User: The target is the SUKH-3 immunity protein of a Micromonospora toxin-antitoxin system.

Target sequence: MDPARALTPEQLVGLTGKLAGLRWSWSVAELDRALTELGWSVAAGPTRSGVVLRVGLAPVTDYAELSFSGPAATVLSAMVTAGAVGESEEAVAFRRDAFATAVRAVGAVLGAPADRRPGPAPEVRWAAASGILRVRDGGVFVELALLSPEYATSLDEEVARLADSAAEPSVDEEEW

Starting minibinder: MSKELIDFIIEQSKITKVTKGADDRRMILFYVKKNVVEQLEEELSKEEITDLFQFLEDVFDYVVNN

Structure prediction before any mutation:
């Protein structure tokens, strides 16, 4: 059994400082310099989709991923939780508590968030040196991620498009 | 490779295709990749794990698109 675990507030503050302070162009060619600045290493990859990284926070969570779109990086994602996957009451409660803790820890470093988005997959966003720093509970794990400005725009456009599609037909399938 | 892990990928890919966007699909695939590293890093080289990632990415793309 994989026990539920989460980064501590101290680990979250440290990780936030690294991600929020990273200055880079989001070019995959800068990967080695970015990893040196962060103190991280490659666990596996790269593939065309990205590279899995070690953050050095074992045994809690030890992994991040940098995602690619061609020569550009798009998202630098770190796991805040492990072992709390799915929709059981226990898993949901664990992730919600870890989400709230992560939002407080990031807020202690960066101050007031730029955006809050409640709901079943809640997220909170802050401005960062190279993009947008986000805490999100996506149902698999709580994530702390640095998003490129271009990816964040593309993501918000996709979310709006999906919401428009869901709204056009009635949401009650029995009415159809 | 565990059958349970493959089944998890397939089921999550179908749910993601229907109800969730590309960002949620990325998070699911990342979770699977990290489990591959954790389970196999003492048995396989980085190159072998990287080959598994390429395979998983191809399977995930197939399921999402079909």
């Amino acid at each position: 059994m994989d026990p539920a675990r989460a980064l501590t507030p101290e680990q979250l503050v440290g990780l936030t400082g690294k991600l929020a302070g990273l200055r880079w162009s989001w070019s995959v060619a800068e990967l080695d310099r970015a990893l040196t600045e962060l103190g991280w290493s490659v666990a596996a990859g790269p593939t065309r989709s990205g590279v899995v990284l070690r953050v050095g926070l074992a045994p809690v969570t030890d992994y991040a991923e940098l995602s690619f779109s061609g020569p550009a990086a798009t998202v630098l994602s770190a796991m805040v939780t492990a072992g709390a996957v799915g929709e059981s009451e226990e898993a949901v409660a664990f992730r919600r508590d870890a989400f709230a803790t992560a939002v407080r820890a990031v807020g202690a470093v960066l101050g007031a968030p730029a955006d809050r988005r409640p709901g079943p997959a809640p997220e909170v966003r802050w401005a960062a040196a190279s993009g947008i720093l986000r805490v999100r509970d996506g149902g698999v794990f709580v994530e702390l991620a640095l998003l490129s400005p271009e990816y964040a725009t593309s993501l918000d456009e996709e979310v709006a498009r999906l919401a428009d599609s869901a709204a056009e037909p009635s949401v009650d399938e029995e009415e159809w | 490779m565990s059958k349970e892990l493959i089944d998890f990928i397939i089921e999550q890919s179908k749910i993601t295709k229907v109800t969730k966007g590309a960002d949620d699909r990325r998070m699911i695939l990342f979770y699977v990749k990290k489990n591959v590293v954790e389970q196999l890093e003492e048995e396989l080289s980085k190159e072998e794990i990287t080959d598994l990632f390429q395979f998983l990415e191809d399977v995930f793309d197939y399921v999402v698109n079909n």

All complexes here are computed models, so every binding outcome is a prediction rather than a measurement.

The first mutant changes the binder's E to W at position 38. What happens?

Expert: E38 forms a salt bridge with target R5 and rests against Y63. The mutant ranks about level with the starting design, which remains our reference. W38 only grazes Y63, while binder K33 gains a hydrogen bond to target S49. The salt bridge seems dispensable.

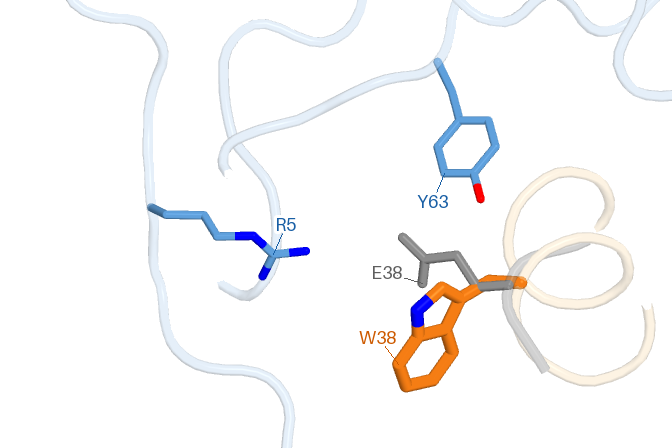
E to W at position 38 beside target R5 and Y63, with the old side chain gray, the new one orange and target residues blue. These views use one predicted model apiece and draw its polar contacts as dashes; some don't hold up in repeat predictions, and the text doesn't count them.

User: What about E to K at position 41?

Expert: E41, in a binder loop, makes a salt bridge with target R54. This mutant ranks far worse. K41 finds no lasting partner, and the binder shifts, losing contacts with target M79 and A44. Reversing the charge probably turns attraction to R54 into repulsion.

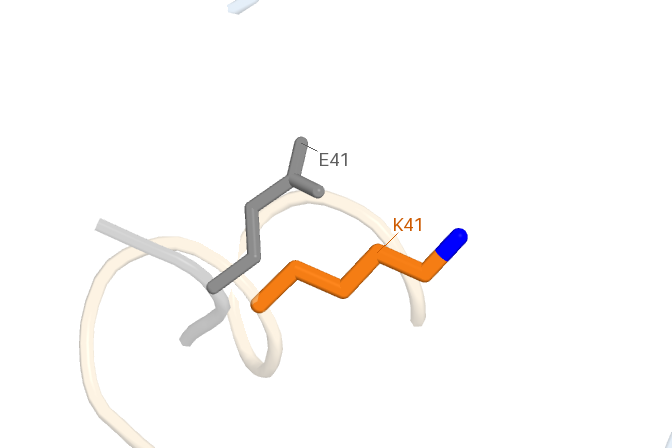
E to K at position 41, with the old binder overlaid on the new pose and no target residue near enough to draw.

User: And F to Y at position 53?

Expert: F53, in the binder's third helix, lies against target A44 and V52. With tyrosine, the design ranks far worse and cannot be placed reliably on the target. The added hydroxyl may be hard to accommodate on this small nonpolar patch.

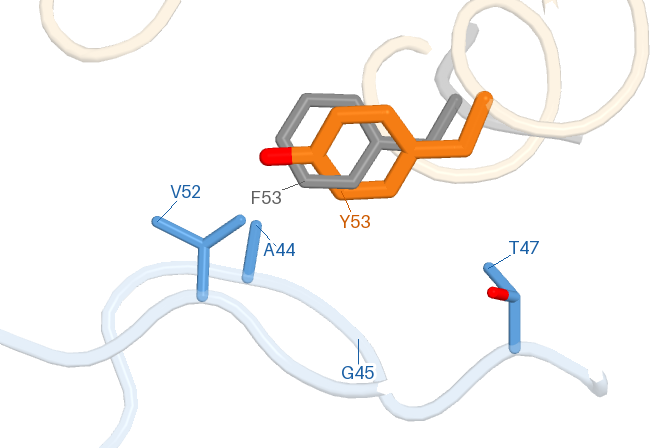
F to Y at position 53, overlaid on the reference pose near target A44, G45, T47 and V52.

User: How does D to E at position 23 fare?

Expert: D23, in the binder's second helix, pairs with target R134, hydrogen bonds to Y151 and touches L155. The ranking hardly moves. E23 keeps these contacts, suggesting that either acid fits. Elsewhere, binder Y31 gains a hydrogen bond to target D2, and binder A22 loses its backbone bond to target E158.

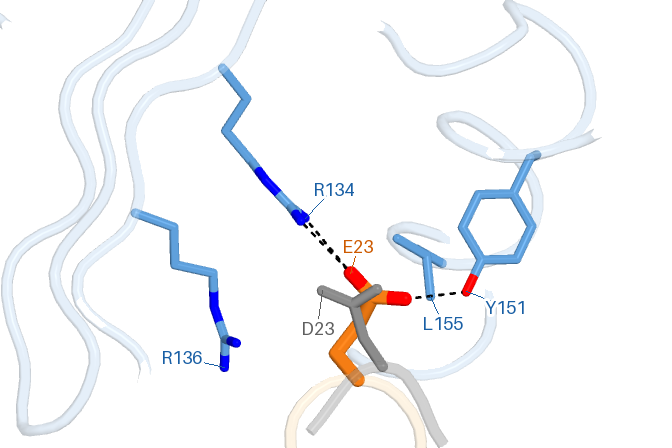
D to E at position 23, with target R134, R136, Y151 and L155.

User: What does F to I at position 30 do?

Expert: F30, on the second helix, spreads across target Y63, A64, E65, S77, M79 and F141. The mutant ranks far worse, with no dependable binding arrangement predicted. Isoleucine branches close to the backbone, which may suit neither the helix nor this surface.

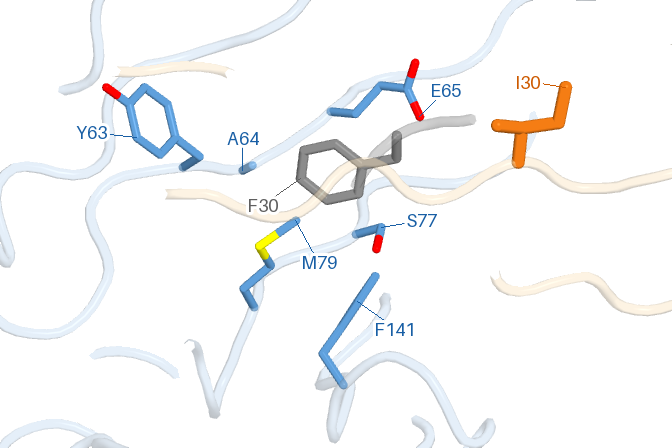
F to I at position 30, overlaid on the reference pose near target Y63, E65, M79 and F141.

User: And F to N at position 30?

Expert: This replaces the same ring, whose target neighbors include nonpolar M79 and charged E65. The mutant ranks better and becomes the reference. N30 touches only E65, and binder Y31, K34 and I49 lose contact with target M79, Y63 and A44, respectively. Those losses do not explain the gain, though a small polar residue may sit more comfortably beside E65 than either hydrophobic one.

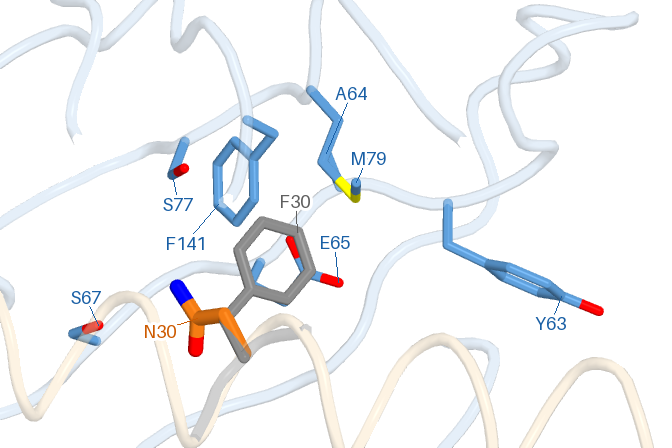
F to N at position 30, with target Y63, E65, S67, M79 and F141.

User: What about I to K at position 15?

Expert: I15, in the first helix, has no persistent contact with the target. The substitution ranks far worse. K15 makes none either, but binder F8 and Y31 now meet target V85 and M79, while binder K20 leaves target L162. Lysine may disturb the binder's own packing and alter the interface indirectly.

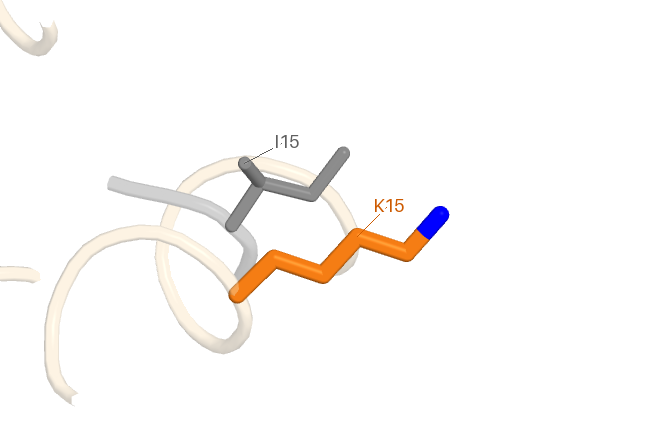
I to K at position 15, with the old binder overlaid on the new pose and no target residue within drawing range.

User: How about K to E at position 34?

Expert: K34, on the second helix, touches target T61 and M79 and lies near the similarly charged R5. Glutamate ranks worse. It hydrogen bonds to T61 and contacts Y63 and M79, but sits close to target E65. That new repulsion may outweigh the relief near R5.

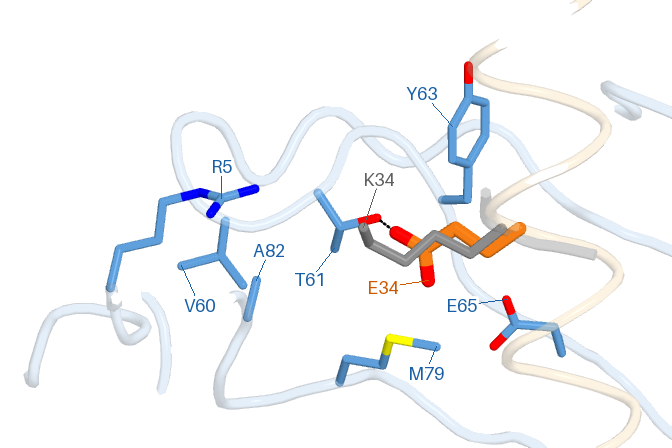
K to E at position 34, with target R5, T61, Y63, E65 and M79.

User: What happens with F to Q at position 53?

Expert: F53 still rests on target A44 and V52. This mutant ranks better, so the reference now carries both N30 and Q53. Q53 only brushes target A44, G45, T47 and V52. However, binder N30 gains a hydrogen bond to target S67, and binder K34 and V37 reach target Y63 and V52. Removing the ring plausibly lets the second helix settle more favorably.

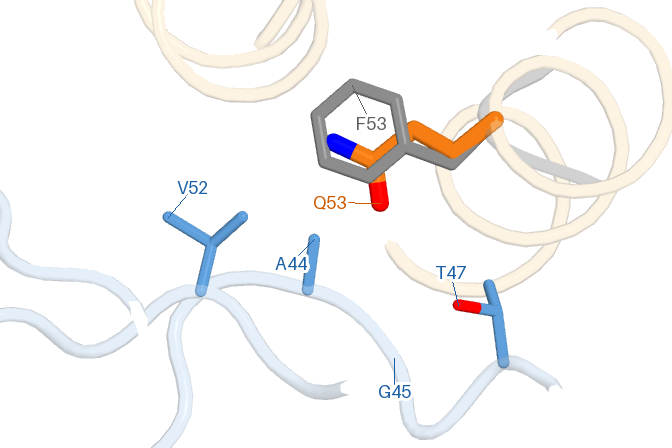
F to Q at position 53, with target A44, G45, T47 and V52.

User: And E to H at position 57?

Expert: E57, on the third helix, hydrogen bonds to target T47 and S49, including the S49 backbone. The design ranks worse with histidine. H57 touches S49 without those bonds, and the bond from binder N30 to target S67 also disappears. A carboxylate probably suits this loop's hydrogen bond donors better.

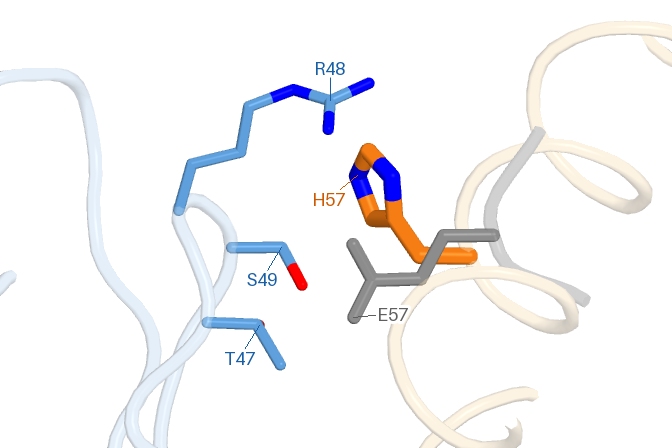
E to H at position 57, with target T47, R48 and S49.

User: What does N to F at position 30 do?

Expert: N30 contacts target E65 and hydrogen bonds to S67. Restoring phenylalanine ranks far worse and leaves the binder's placement uncertain. The ring cannot make that hydrogen bond. Since F30 has a defined pose alongside F53 in the starting design, the two positions also appear to depend on each other.

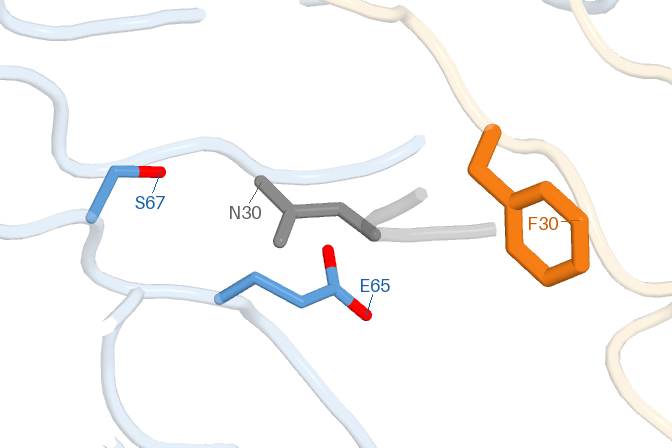
N to F at position 30, overlaid on the reference pose near target E65 and S67.

User: How does Q to L at position 53 compare?

Expert: Q53 skims target A44, G45, T47 and V52. Leucine ranks about the same, so Q53 stays. L53 lightly touches A44, T47 and V52, and the second helix trades its contacts with target S67 for others. The earlier gain therefore seems to reflect losing the aromatic ring more than adding polarity.

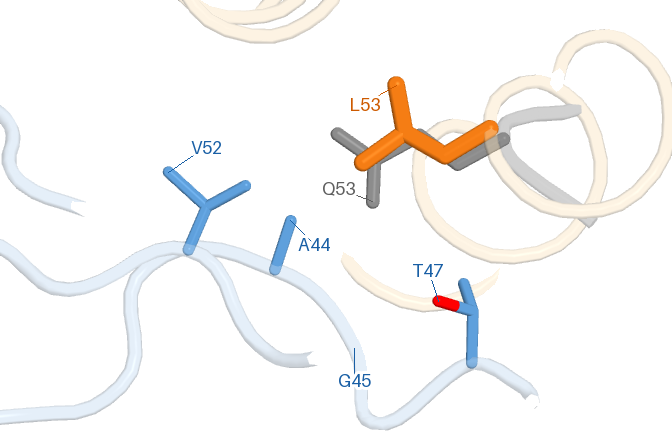
Q to L at position 53, with target A44, G45, T47 and V52.

User: What about A to N at position 22?

Expert: A22, on the second helix, makes a backbone hydrogen bond to target E158. The ranking is essentially unchanged. N22 keeps that bond and adds side-chain bonding and packing with E158, perhaps merely replacing interactions with water.

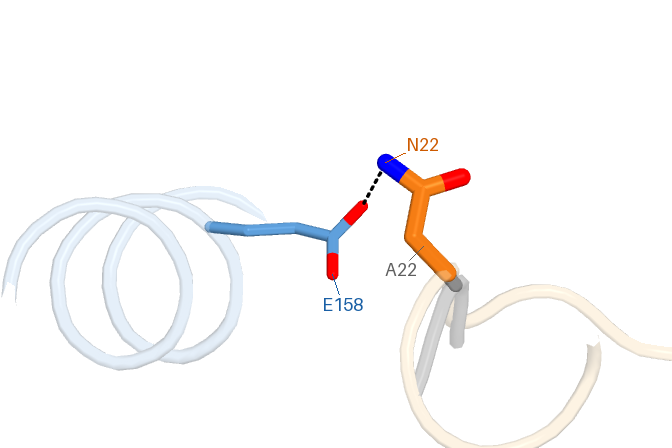
A to N at position 22, with target E158.

User: And A to E at position 22?

Expert: The reference still has A22, bonded through its backbone to target E158. This mutant ranks on a par with it. The bond survives although E22 brings a like charge near E158, possibly because the side chain can turn toward solvent.

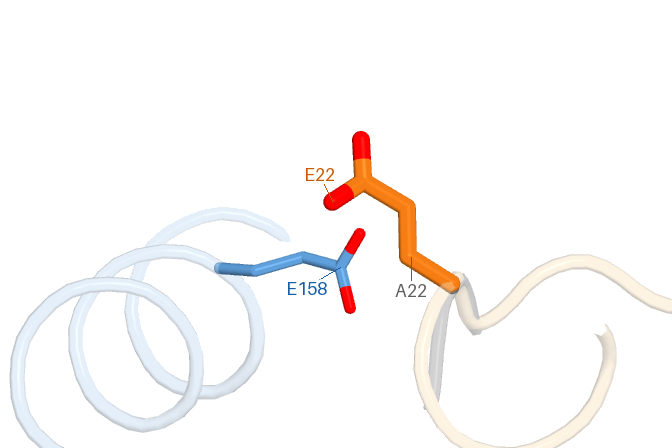
A to E at position 22, with target E158.

User: How does K to R at position 46 fare?

Expert: K46, on the third helix, hydrogen bonds to the backbone of target V42 and touches A43. Arginine ranks about equally, and K46 is kept. R46 lies against V42 and A43 and bonds to the target G45 backbone instead, apparently an even exchange.

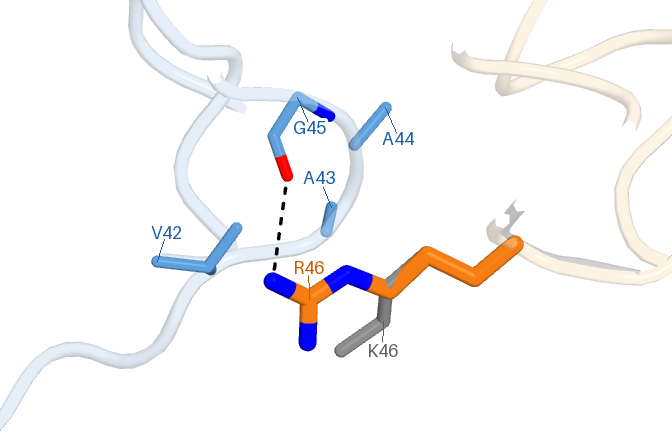
K to R at position 46, with target V42, A43, A44 and G45.

User: What about A to K at position 22?

Expert: A22 offers just its backbone bond to target E158. The mutant ranks neither clearly better nor worse. K22 retains the bond, hydrogen bonds to target S154 and lies along L155 and E158, while binder K33 bonds to target T47. The backbone interaction, shared by every residue tried here, may be what counts.

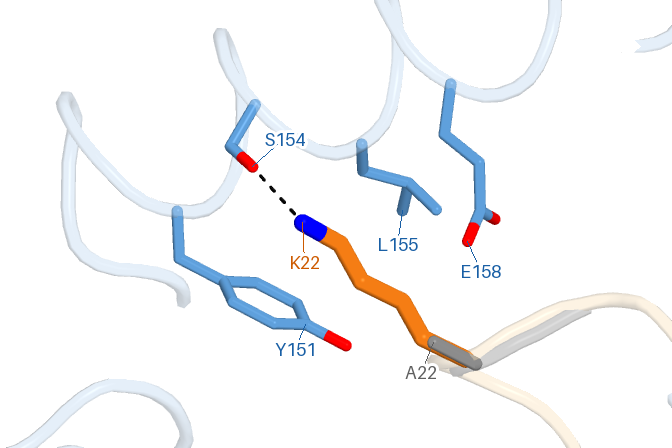
A to K at position 22, with target Y151, S154, L155 and E158.

User: Which design is best overall?

Expert: The one combining F to N at position 30 with F to Q at position 53. It ranks far better than the start, and its interface is predicted with confidence.

Final sequence: MSKELIDFIIEQSKITKVTKGADDRRMILNYVKKNVVEQLEEELSKEEITDLQQFLEDVFDYVVNN

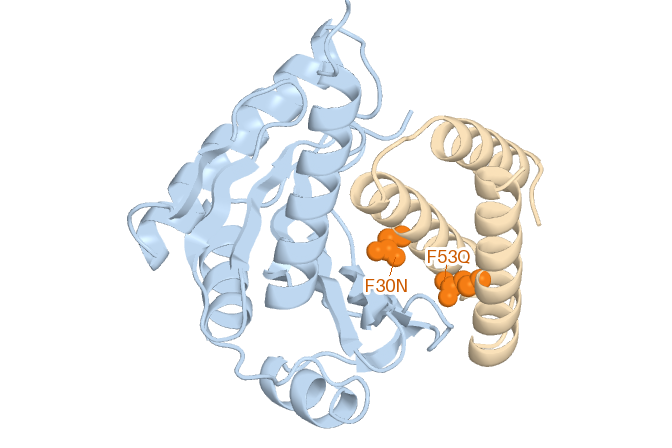
The final complex, with the target pale blue, the binder pale orange and the substituted side chains N30 and Q53 as orange spheres.

User: What does this target want from a binder?

Expert: The predictions favor an interface carried by the binder's second and third helices, with small, polar asparagine at position 30 near target E65 and S67, and nonaromatic glutamine or leucine at 53. They also favor glutamate at 41 for target R54, glutamate at 57 for target T47 and S49, lysine over glutamate at 34, and isoleucine over lysine at 15, away from the interface. Either acid serves at 23, while positions 22, 38 and 46 tolerate the substitutions tried.

In the final model, binder D24 pairs with target R136, binder R26 with target E143, and binder D58 and D61 with target R48, while binder M27 and Y31 cover target F141. No mutant tests their importance.

The predictions argue against phenylalanine or isoleucine at 30, aromatic rings at 53, histidine at 57 and charge reversals at 34 or 41. Extra contacts alone do not ensure stronger predicted binding.